The target was an XRE family transcriptional regulator from Lactococcus.

Target sequence: MMLKDRLKISRINANLTQKQMATLLNISQPYYAKWESGERNPKGDNIQKLSEILNVSPDYLQGRDDGLEDIIEVLKEKTLSEEDKQEIIALLNTYLTNK

Starting antibody Fv, numbered sequentially along each chain: VH: DVQLQESGPSLVKPSQTLSLTCSVTGDSTTSEQISWIRKFPGNRLEYMGYVLDDGSTGYNPSLKSRISITRDTSKNQYYLDLNSVTTEDTATYYCANMFFDYWGQGTLVTVSA VL: DIVLTQSPATLSVTPGNSVSLSCRASQSVNNFLHWYQQKSHESPRLLIKFTSRLESGIPSRFSGSGSGTDFTLSINSVETEDFGMYFCQQNYDIPVTFGGGTKLEIK

A model of the two together, with the target as the first chain:
Amino acid sequence: MMLKDRLKISRINANLTQKQMATLLNISQPYYAKWESGERNPKGDNIQKLSEILNVSPDYLQGRDDGLEDIIEVLKEKTLSEEDKQEIIALLNTYLTNK
Amino acid sequence: DVQLQESGPSLVKPSQTLSLTCSVTGDSTTSEQISWIRKFPGNRLEYMGYVLDDGSTGYNPSLKSRISITRDTSKNQYYLDLNSVTTEDTATYYCANMFFDYWGQGTLVTVSA
Amino acid sequence: DIVLTQSPATLSVTPGNSVSLSCRASQSVNNFLHWYQQKSHESPRLLIKFTSRLESGIPSRFSGSGSGTDFTLSINSVETEDFGMYFCQQNYDIPVTFGGGTKLEIK
């Protein structure tokens, strides 16, 4: 899911219009709309402010779900049985609990 | 880090145009918007307006007939023009980034005959 | 325009005591209320954003609370470096506006 899609979903979940977002950001509504269309990407400071307005993490908006994307790619490269998947989940749970 | 610095004349005569420059240095990713704010004698702050990196602007309605905010992308500089000034425009003028977490040092402009 | 009324205009305090500064909005600004400190001959410094979120690098003795129309900046155990002007600011509606300020001075 791209940043533009995560931004739109987060705004709708916060019950805000694009006009309300633009006012809160002190920009024009057409300027904000370019972020949700993907014509432009918000820069770093704007991502932080968007996360604060929308009450989501900056990593979520950028598609950085705690760096799990690389792990998912490795798992997708393998042919895993249901038994393999359950064993991997068990190993992950053990590691994360003891971390 | 981002640094902003205002420059321009410290004395302007009534009816003239007040012209100031904001120079931005450091990481350019934080200069999507530059705003101008002024502080009058007596400590009242007034938001003046902004310019975005695509050149679009938004002005305080109280100033809309007299204000122009522009930019030069090649120099990373932003400009304030305030037309037809009076002594009531005497203030310290600041530029700031989008969410006002970085401000310039401010420059005092006196409008006096 | 949304008017932000700060009180008191001046607050005298002995270092080590705690203070609260008030900001009242003429209409609801939800939580889009921010606080700044300005010392003599310096530019404003962002202290608190979104009513209660402490800006990075600001001492934890500063805190903010409130919602809607009534907001408070609290300073627990004032230090000598805290004296100066304090402003609230809203960006809920156009134009952005600031409060008239509270001067915090040594008693």

Nothing was measured experimentally; all structures and effects on binding are a model's predictions.

## Step 1: Heavy-chain 29 and 52

The opening swaps were heavy-chain Thr29 to Ser and Leu52 to Met. Thr29 had only grazed target Lys43, while Leu52 lay against target Ile27 and Tyr31. Computed binding went up sharply, and both swaps were carried forward.

Ser29 settled against Lys43, Met52 kept both of leucine's partners, and heavy-chain Glu32 gained a hydrogen bond to Tyr31. A smaller serine and a more flexible methionine may have let the loops sit closer, although heavy-chain Asp27 also came near the like-charged target Asp45.

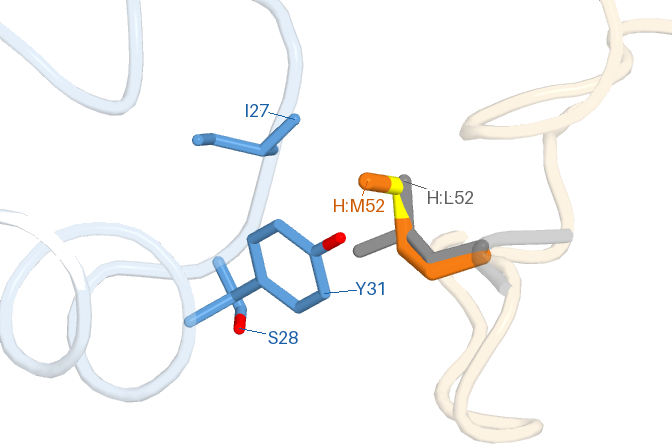
Heavy-chain Leu52 (gray) to Met (orange), with target Ile27, Ser28 and Tyr31 (blue). These views use one predicted model apiece and draw its polar contacts as dashes; a bond that most other predictions lack is treated as absent in the text.

## Step 2: Heavy-chain 28 and 53, light-chain 50

Heavy-chain Ser28 to Glu and Asp53 to Gln came with light-chain Phe50 to Ile. On the target, the serine had brushed Lys43, the aspartate had hydrogen-bonded to Tyr31 and formed salt bridges with Arg40 and Lys43, and the phenylalanine had covered Glu52 and Ile53. Computed binding hardly moved, and the swaps were dropped.

Glu28 and Ile50 kept the old contacts, while Gln53 only skimmed its neighbors. The lost salt bridges may have mattered little, or been offset by new packing of heavy-chain Glu32 against target Trp35.

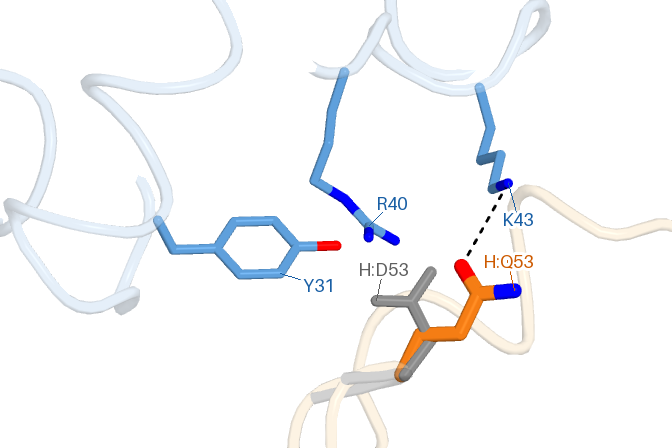
Heavy-chain Asp53 to Gln, with target Tyr31, Arg40 and Lys43.

## Step 3: Heavy-chain 29, 52 and 56

This step changed heavy-chain Ser29 to Val, Met52 to Phe and Ser56 to Glu. Ser29 had rested on target Lys43, Met52 on target Ile27 and Tyr31, and Ser56 had just reached Tyr31. The combination was predicted to weaken binding greatly.

No reliable complex emerged. A rigid ring may have crowded methionine's site, but the three effects could not be separated.

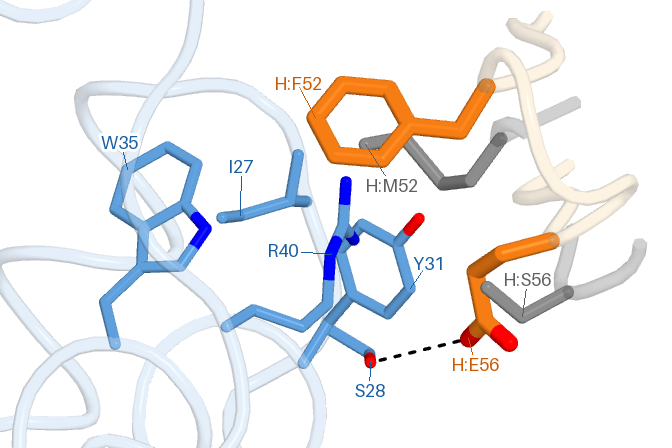
Heavy-chain Met52 to Phe and Ser56 to Glu, with target Ile27, Tyr31, Trp35 and Arg40.

## Step 4: Heavy-chain 50, light-chain 96

Heavy-chain Tyr50 to Asp was paired with light-chain Val96 to Leu. The tyrosine had lain across target Asn26 and Ile27 and hydrogen-bonded to the backbone of target Ser28; the valine had grazed Asn26. The variant heavily underperformed the best design so far in silico.

Its placement was uncertain. A short, charged aspartate probably could replace neither the ring's surface nor the hydroxyl's reach.

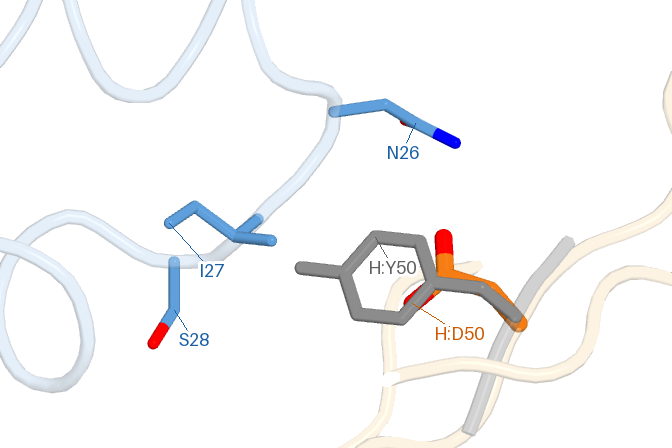
Heavy-chain Tyr50 to Asp, with target Asn26, Ile27 and Ser28.

## Step 5: Heavy-chain 29, light-chain 94

The swaps were heavy-chain Ser29 to Thr, a reversion, and light-chain Ile94 to Gly. The old residues had leaned on target Lys43 and Thr23, respectively. Computed binding went down steeply.

Thr29 made only faint contact with Lys43, and Gly94, lacking a side chain, had no stable partner. Either loss of packing could have contributed.

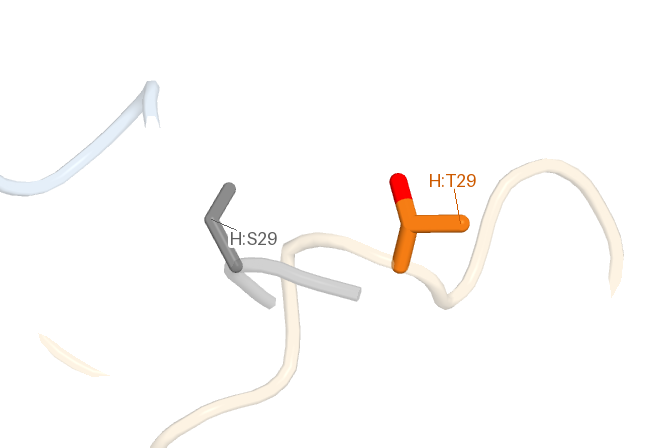
Heavy-chain Ser29 to Thr, with the old binder overlaid on the new pose and no target residue near enough to draw.

## Step 6: Heavy-chain 29 and 99, light-chain 93

Heavy-chain Ser29 to Asp and Phe99 to Met accompanied light-chain Asp93 to Arg. Ser29 had touched target Lys43, Phe99 had nestled against target Leu25, Asn46 and Lys49, and Asp93 had skimmed target Thr23. The set was computed to be roughly neutral and was not kept.

Asp29 lost steady contact, Arg93 stayed marginal, and Met99 lay against target Lys49 and Ile53. Heavy-chain Met98 lost its packing on Leu25, but its backbone gained a hydrogen bond to target Lys49, perhaps balancing the losses.

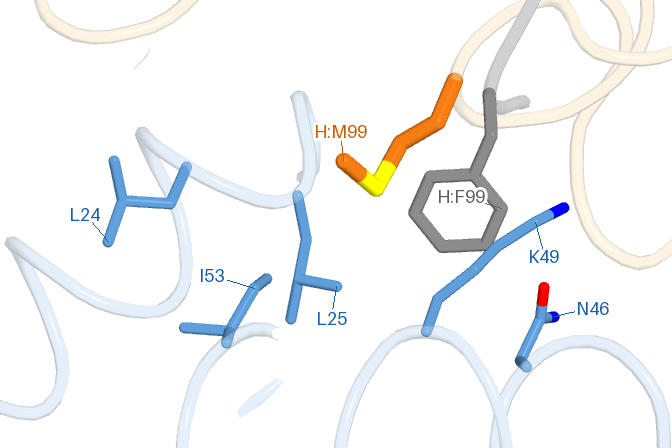
Heavy-chain Phe99 to Met, with target Leu25, Asn46, Lys49 and Ile53.

## Step 7: Heavy-chain 50 and 100, light-chain 32

Heavy-chain Tyr50 to Ser and Phe100 to Asn joined light-chain Phe32 to Ile. Tyr50 had spanned target Asn26 through Ser28, Phe100 had brushed Asn26, and Phe32 had rested on target Leu24. The result was computed to be strongly unfavorable.

The model found no dependable arrangement. Removing three aromatic rings may have cost both contact surface and internal support for the loops.

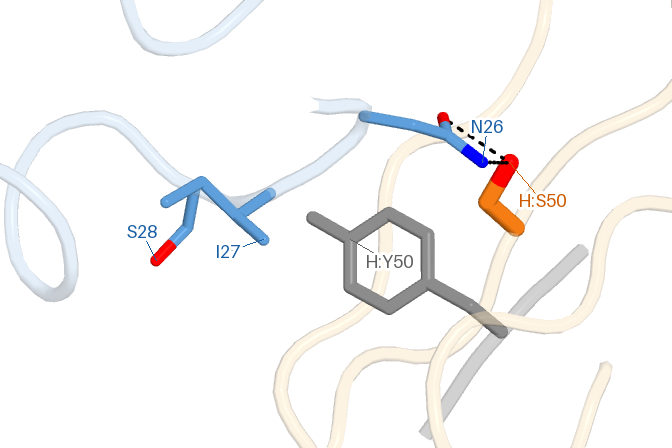
Heavy-chain Tyr50 to Ser, with target Asn26, Ile27 and Ser28.

## Step 8: Heavy-chain 50 and 99, light-chain 92

Next came heavy-chain Tyr50 to Gly and Phe99 to Tyr, with light-chain Tyr92 to Ile. On the target, Tyr50 had held Asn26 through Ser28, Phe99 had met Leu25, Asn46 and Lys49, and Tyr92 had grazed Thr23 and Leu24. Binding was predicted to weaken markedly.

The new contacts could not be trusted. Glycine removed a well-connected side chain entirely, a plausible cause that left the merit of Tyr99 open.

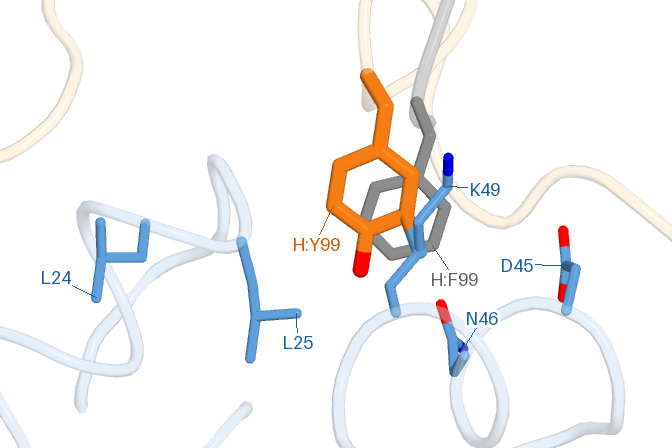
Heavy-chain Phe99 to Tyr, with target Leu25, Asp45, Asn46 and Lys49.

## Step 9: Heavy-chain 29, light-chain 94

Heavy-chain Ser29 to Ile and light-chain Ile94 to Gly replaced the residues lying against target Lys43 and Thr23. The pair underperformed in silico.

Ile29 only brushed target Lys43 and Asp45, and Gly94 scarcely reached Thr23. The drop was milder than with threonine in step 5, so bulk at position 29 was unlikely to be the whole explanation; the shared glycine remained suspect.

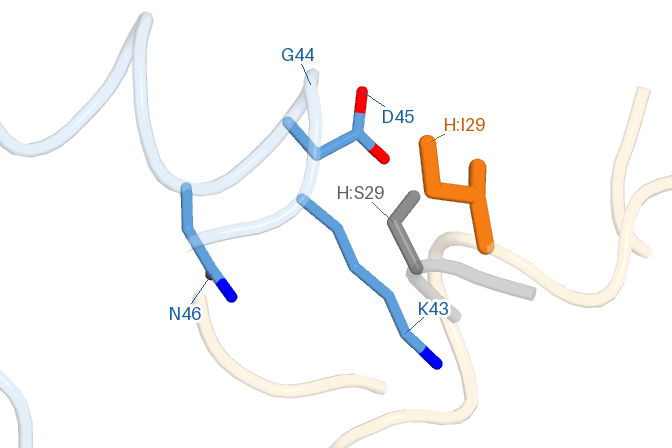
Heavy-chain Ser29 to Ile, with target Lys43, Gly44, Asp45 and Asn46.

## Step 10: Heavy-chain 29 and 50, light-chain 91

Heavy-chain Ser29 to Tyr and Tyr50 to Leu were combined with light-chain Asn91 to Ile. Ser29 had met target Lys43, Tyr50 had covered target Asn26 through Ser28, and Asn91 had hydrogen-bonded to the backbone of target Leu24. Computed binding went far down.

No convincing pose was found. Neither leucine nor isoleucine has a side chain that can hydrogen-bond, so two links to the target backbone were probably lost.

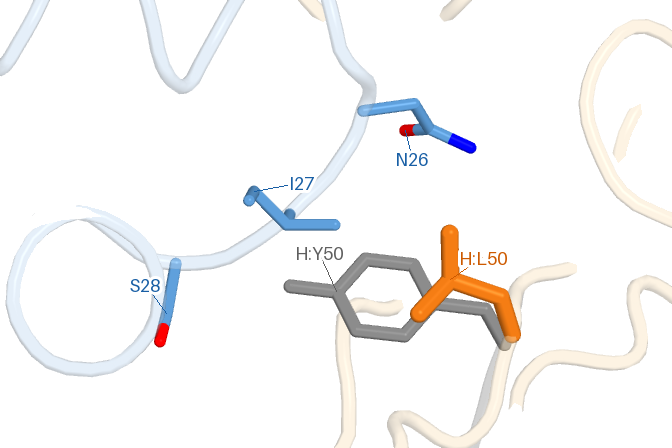
Heavy-chain Tyr50 to Leu, overlaid on the earlier design's pose, with target Asn26, Ile27 and Ser28.

## Step 11: Heavy-chain 99, light-chain 49

Heavy-chain Phe99 to Tyr was paired with light-chain Lys49 to Ala. The phenylalanine had contacted target Leu25, Asn46 and Lys49, while the framework lysine had formed a salt bridge with target Glu52. The pair was predicted to strengthen binding, and this became the best design so far.

Tyr99 kept those neighbors, reached target Asp45 and hydrogen-bonded to Asn46. Ala49 had no lasting contact, and heavy-chain Asp53 lost its salt bridge to target Lys43. The added hydroxyl may have suited this partly polar patch, though neither swap was tested alone.

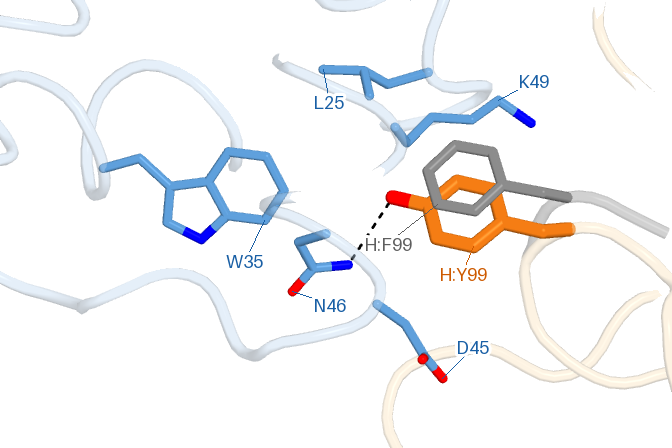
Heavy-chain Phe99 to Tyr, with target Leu25, Trp35, Asp45, Asn46 and Lys49.

## Step 12: Heavy-chain 32, light-chain 53

The swaps were heavy-chain Glu32 to Arg and light-chain Arg53 to Ser. Glu32 had hydrogen-bonded to target Tyr31 and Asn46, and Arg53 had lain against target Glu52. Together they were computed to be highly unfavorable.

The complex was too uncertain to interpret. Arginine probably could not take over glutamate's role as a hydrogen-bond acceptor, and it would have brought positive charge near target Lys43.

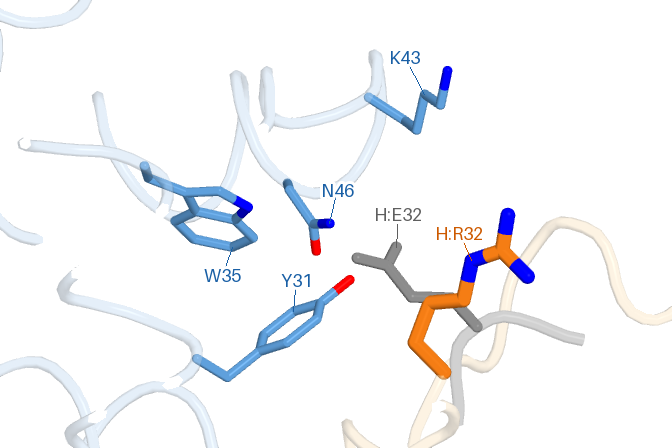
Heavy-chain Glu32 to Arg, with target Tyr31, Trp35, Lys43 and Asn46.

## Step 13: Heavy-chain 50 and 99

This step changed heavy-chain Tyr50 to Pro and Tyr99 to Trp. The first had engaged target Asn26 through Ser28, the second target Leu25, Asp45, Asn46 and Lys49. The variant underperformed by a wide margin in silico.

It could not be placed reliably. Proline may have distorted the strand as well as removing the ring, and tryptophan may have been too bulky.

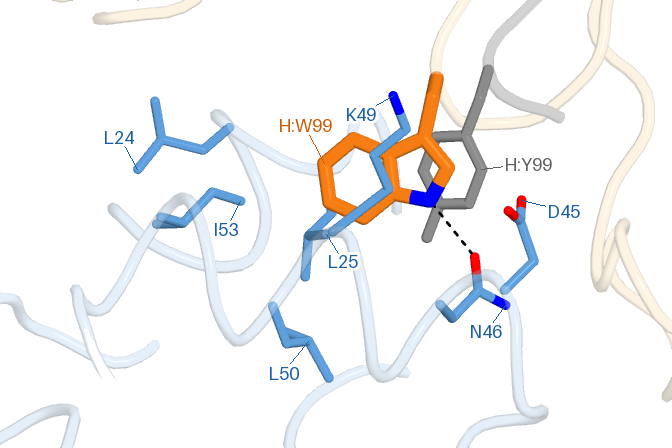
Heavy-chain Tyr99 to Trp, with target Leu25, Asp45, Asn46, Lys49 and Ile53.

## Step 14: Heavy-chain 54, light-chain 32

Heavy-chain Asp54 to Gly came with light-chain Phe32 to Val. Asp54 had touched target Tyr31 and formed a salt bridge with target Lys34; Phe32 had covered target Leu24 and Ile53. Binding was predicted to weaken severely.

No trustworthy complex resulted. Losing a charge pair and a hydrophobic contact together may have loosened the hold of both chains.

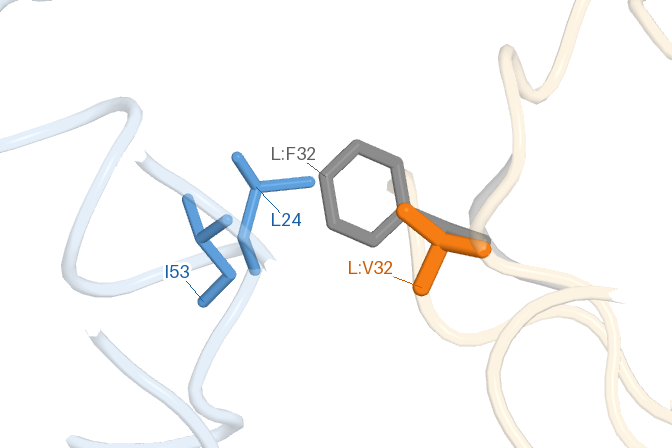
Light-chain Phe32 to Val, overlaid on the earlier design's pose, with target Leu24 and Ile53.

## Step 15: Heavy-chain 99, light-chain 49 and 50

Heavy-chain Tyr99 to Leu joined light-chain Ala49 to Lys and Phe50 to Tyr. Tyr99 had contacted target Leu25, Asp45, Asn46 and Lys49, Ala49 had lacked a steady partner, and Phe50 had rested on target Lys49, Glu52 and Ile53. The variant outperformed the best design so far in silico, and all three swaps were kept.

Leu99 lay against target Leu25 and Lys49, giving up the hydrogen bond to Asn46. The restored light-chain lysine regained its salt bridge to Glu52, and light-chain Tyr50 covered Glu52 and Ile53. Heavy-chain Ser29 returned to target Lys43, and heavy-chain Glu32 gained a hydrogen bond to target Trp35. These gains plausibly outweighed the contacts lost at position 99.

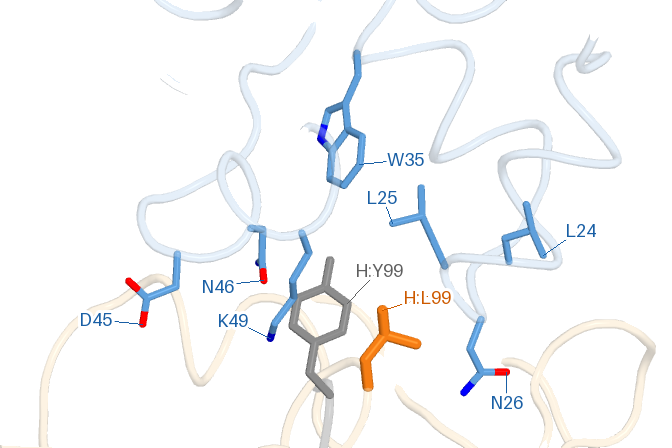
Heavy-chain Tyr99 to Leu, with target Leu25, Trp35, Asp45, Asn46 and Lys49.

## Step 16: Heavy-chain 50, light-chain 53

Heavy-chain Tyr50 to Val accompanied light-chain Arg53 to Tyr. The old tyrosine had held target Asn26 through Ser28, and the arginine had formed a salt bridge with target Glu52. Computed binding went down sharply.

The pose was again unreliable. Valine probably fell short of the target loop, while an uncharged tyrosine could not preserve the salt bridge.

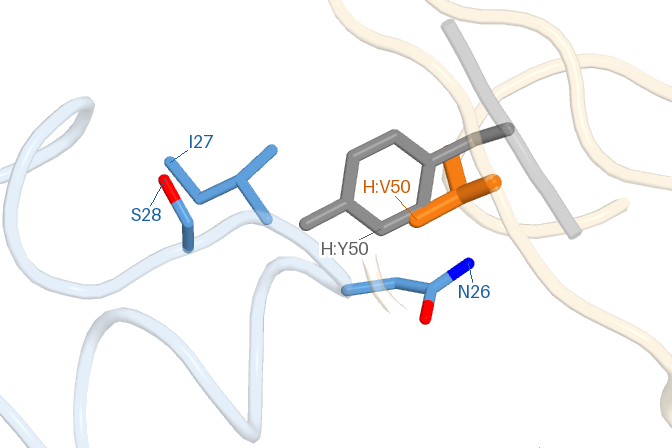
Heavy-chain Tyr50 to Val, with target Asn26, Ile27 and Ser28.

## The resulting design

The overall best came from step 15. It far outperformed the start in silico, with a confidently predicted interface. Its net swaps were heavy-chain Thr29 to Ser, Leu52 to Met and Phe99 to Leu, and light-chain Phe50 to Tyr.

Final sequence: VH: DVQLQESGPSLVKPSQTLSLTCSVTGDSSTSEQISWIRKFPGNRLEYMGYVMDDGSTGYNPSLKSRISITRDTSKNQYYLDLNSVTTEDTATYYCANMLFDYWGQGTLVTVSA VL: DIVLTQSPATLSVTPGNSVSLSCRASQSVNNFLHWYQQKSHESPRLLIKYTSRLESGIPSRFSGSGSGTDFTLSINSVETEDFGMYFCQQNYDIPVTFGGGTKLEIK

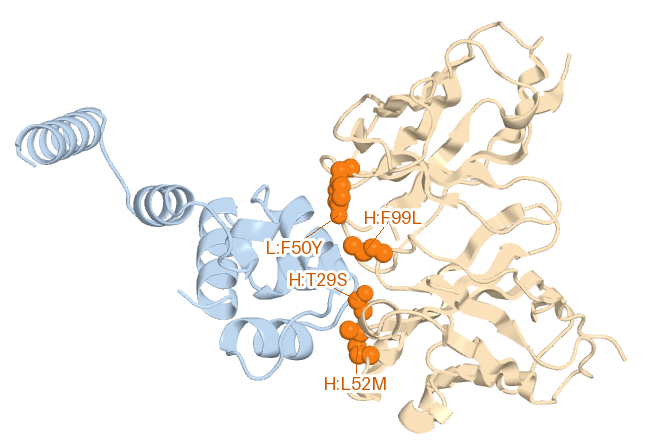
The final complex, with the target pale blue, the binder pale orange and side chains differing from the start as orange spheres.

## What the predictions favored

The predictions favored keeping heavy-chain Tyr50, with its ring on target Asn26 and Ile27 and its hydrogen bond to the target Ser28 backbone. Every variant replacing it fared far worse, although all carried other swaps and none tried another aromatic there.

Around target Tyr31 and Lys43, the preferred heavy chain had a small Ser29, a hydrogen-bond-accepting Glu32 and a flexible, hydrophobic Met52. Its Asp54 paired with target Lys34, while the charge of its Asp53 seemed more dispensable. Heavy-chain position 99, facing target Leu25 and Lys49, accommodated Phe, Met, Tyr or Leu, depending on the accompanying swaps.

In the light chain, the predictions favored Phe32 and Ile94 against target Leu24 and Thr23, Asn91 bonded to the target backbone, and positive Lys49 and Arg53 with Tyr50 around target Glu52. They argued against combinations that reversed the charge of heavy-chain Glu32, shrank light-chain Phe32, removed light-chain Arg53, or cut a contacting side chain down to glycine.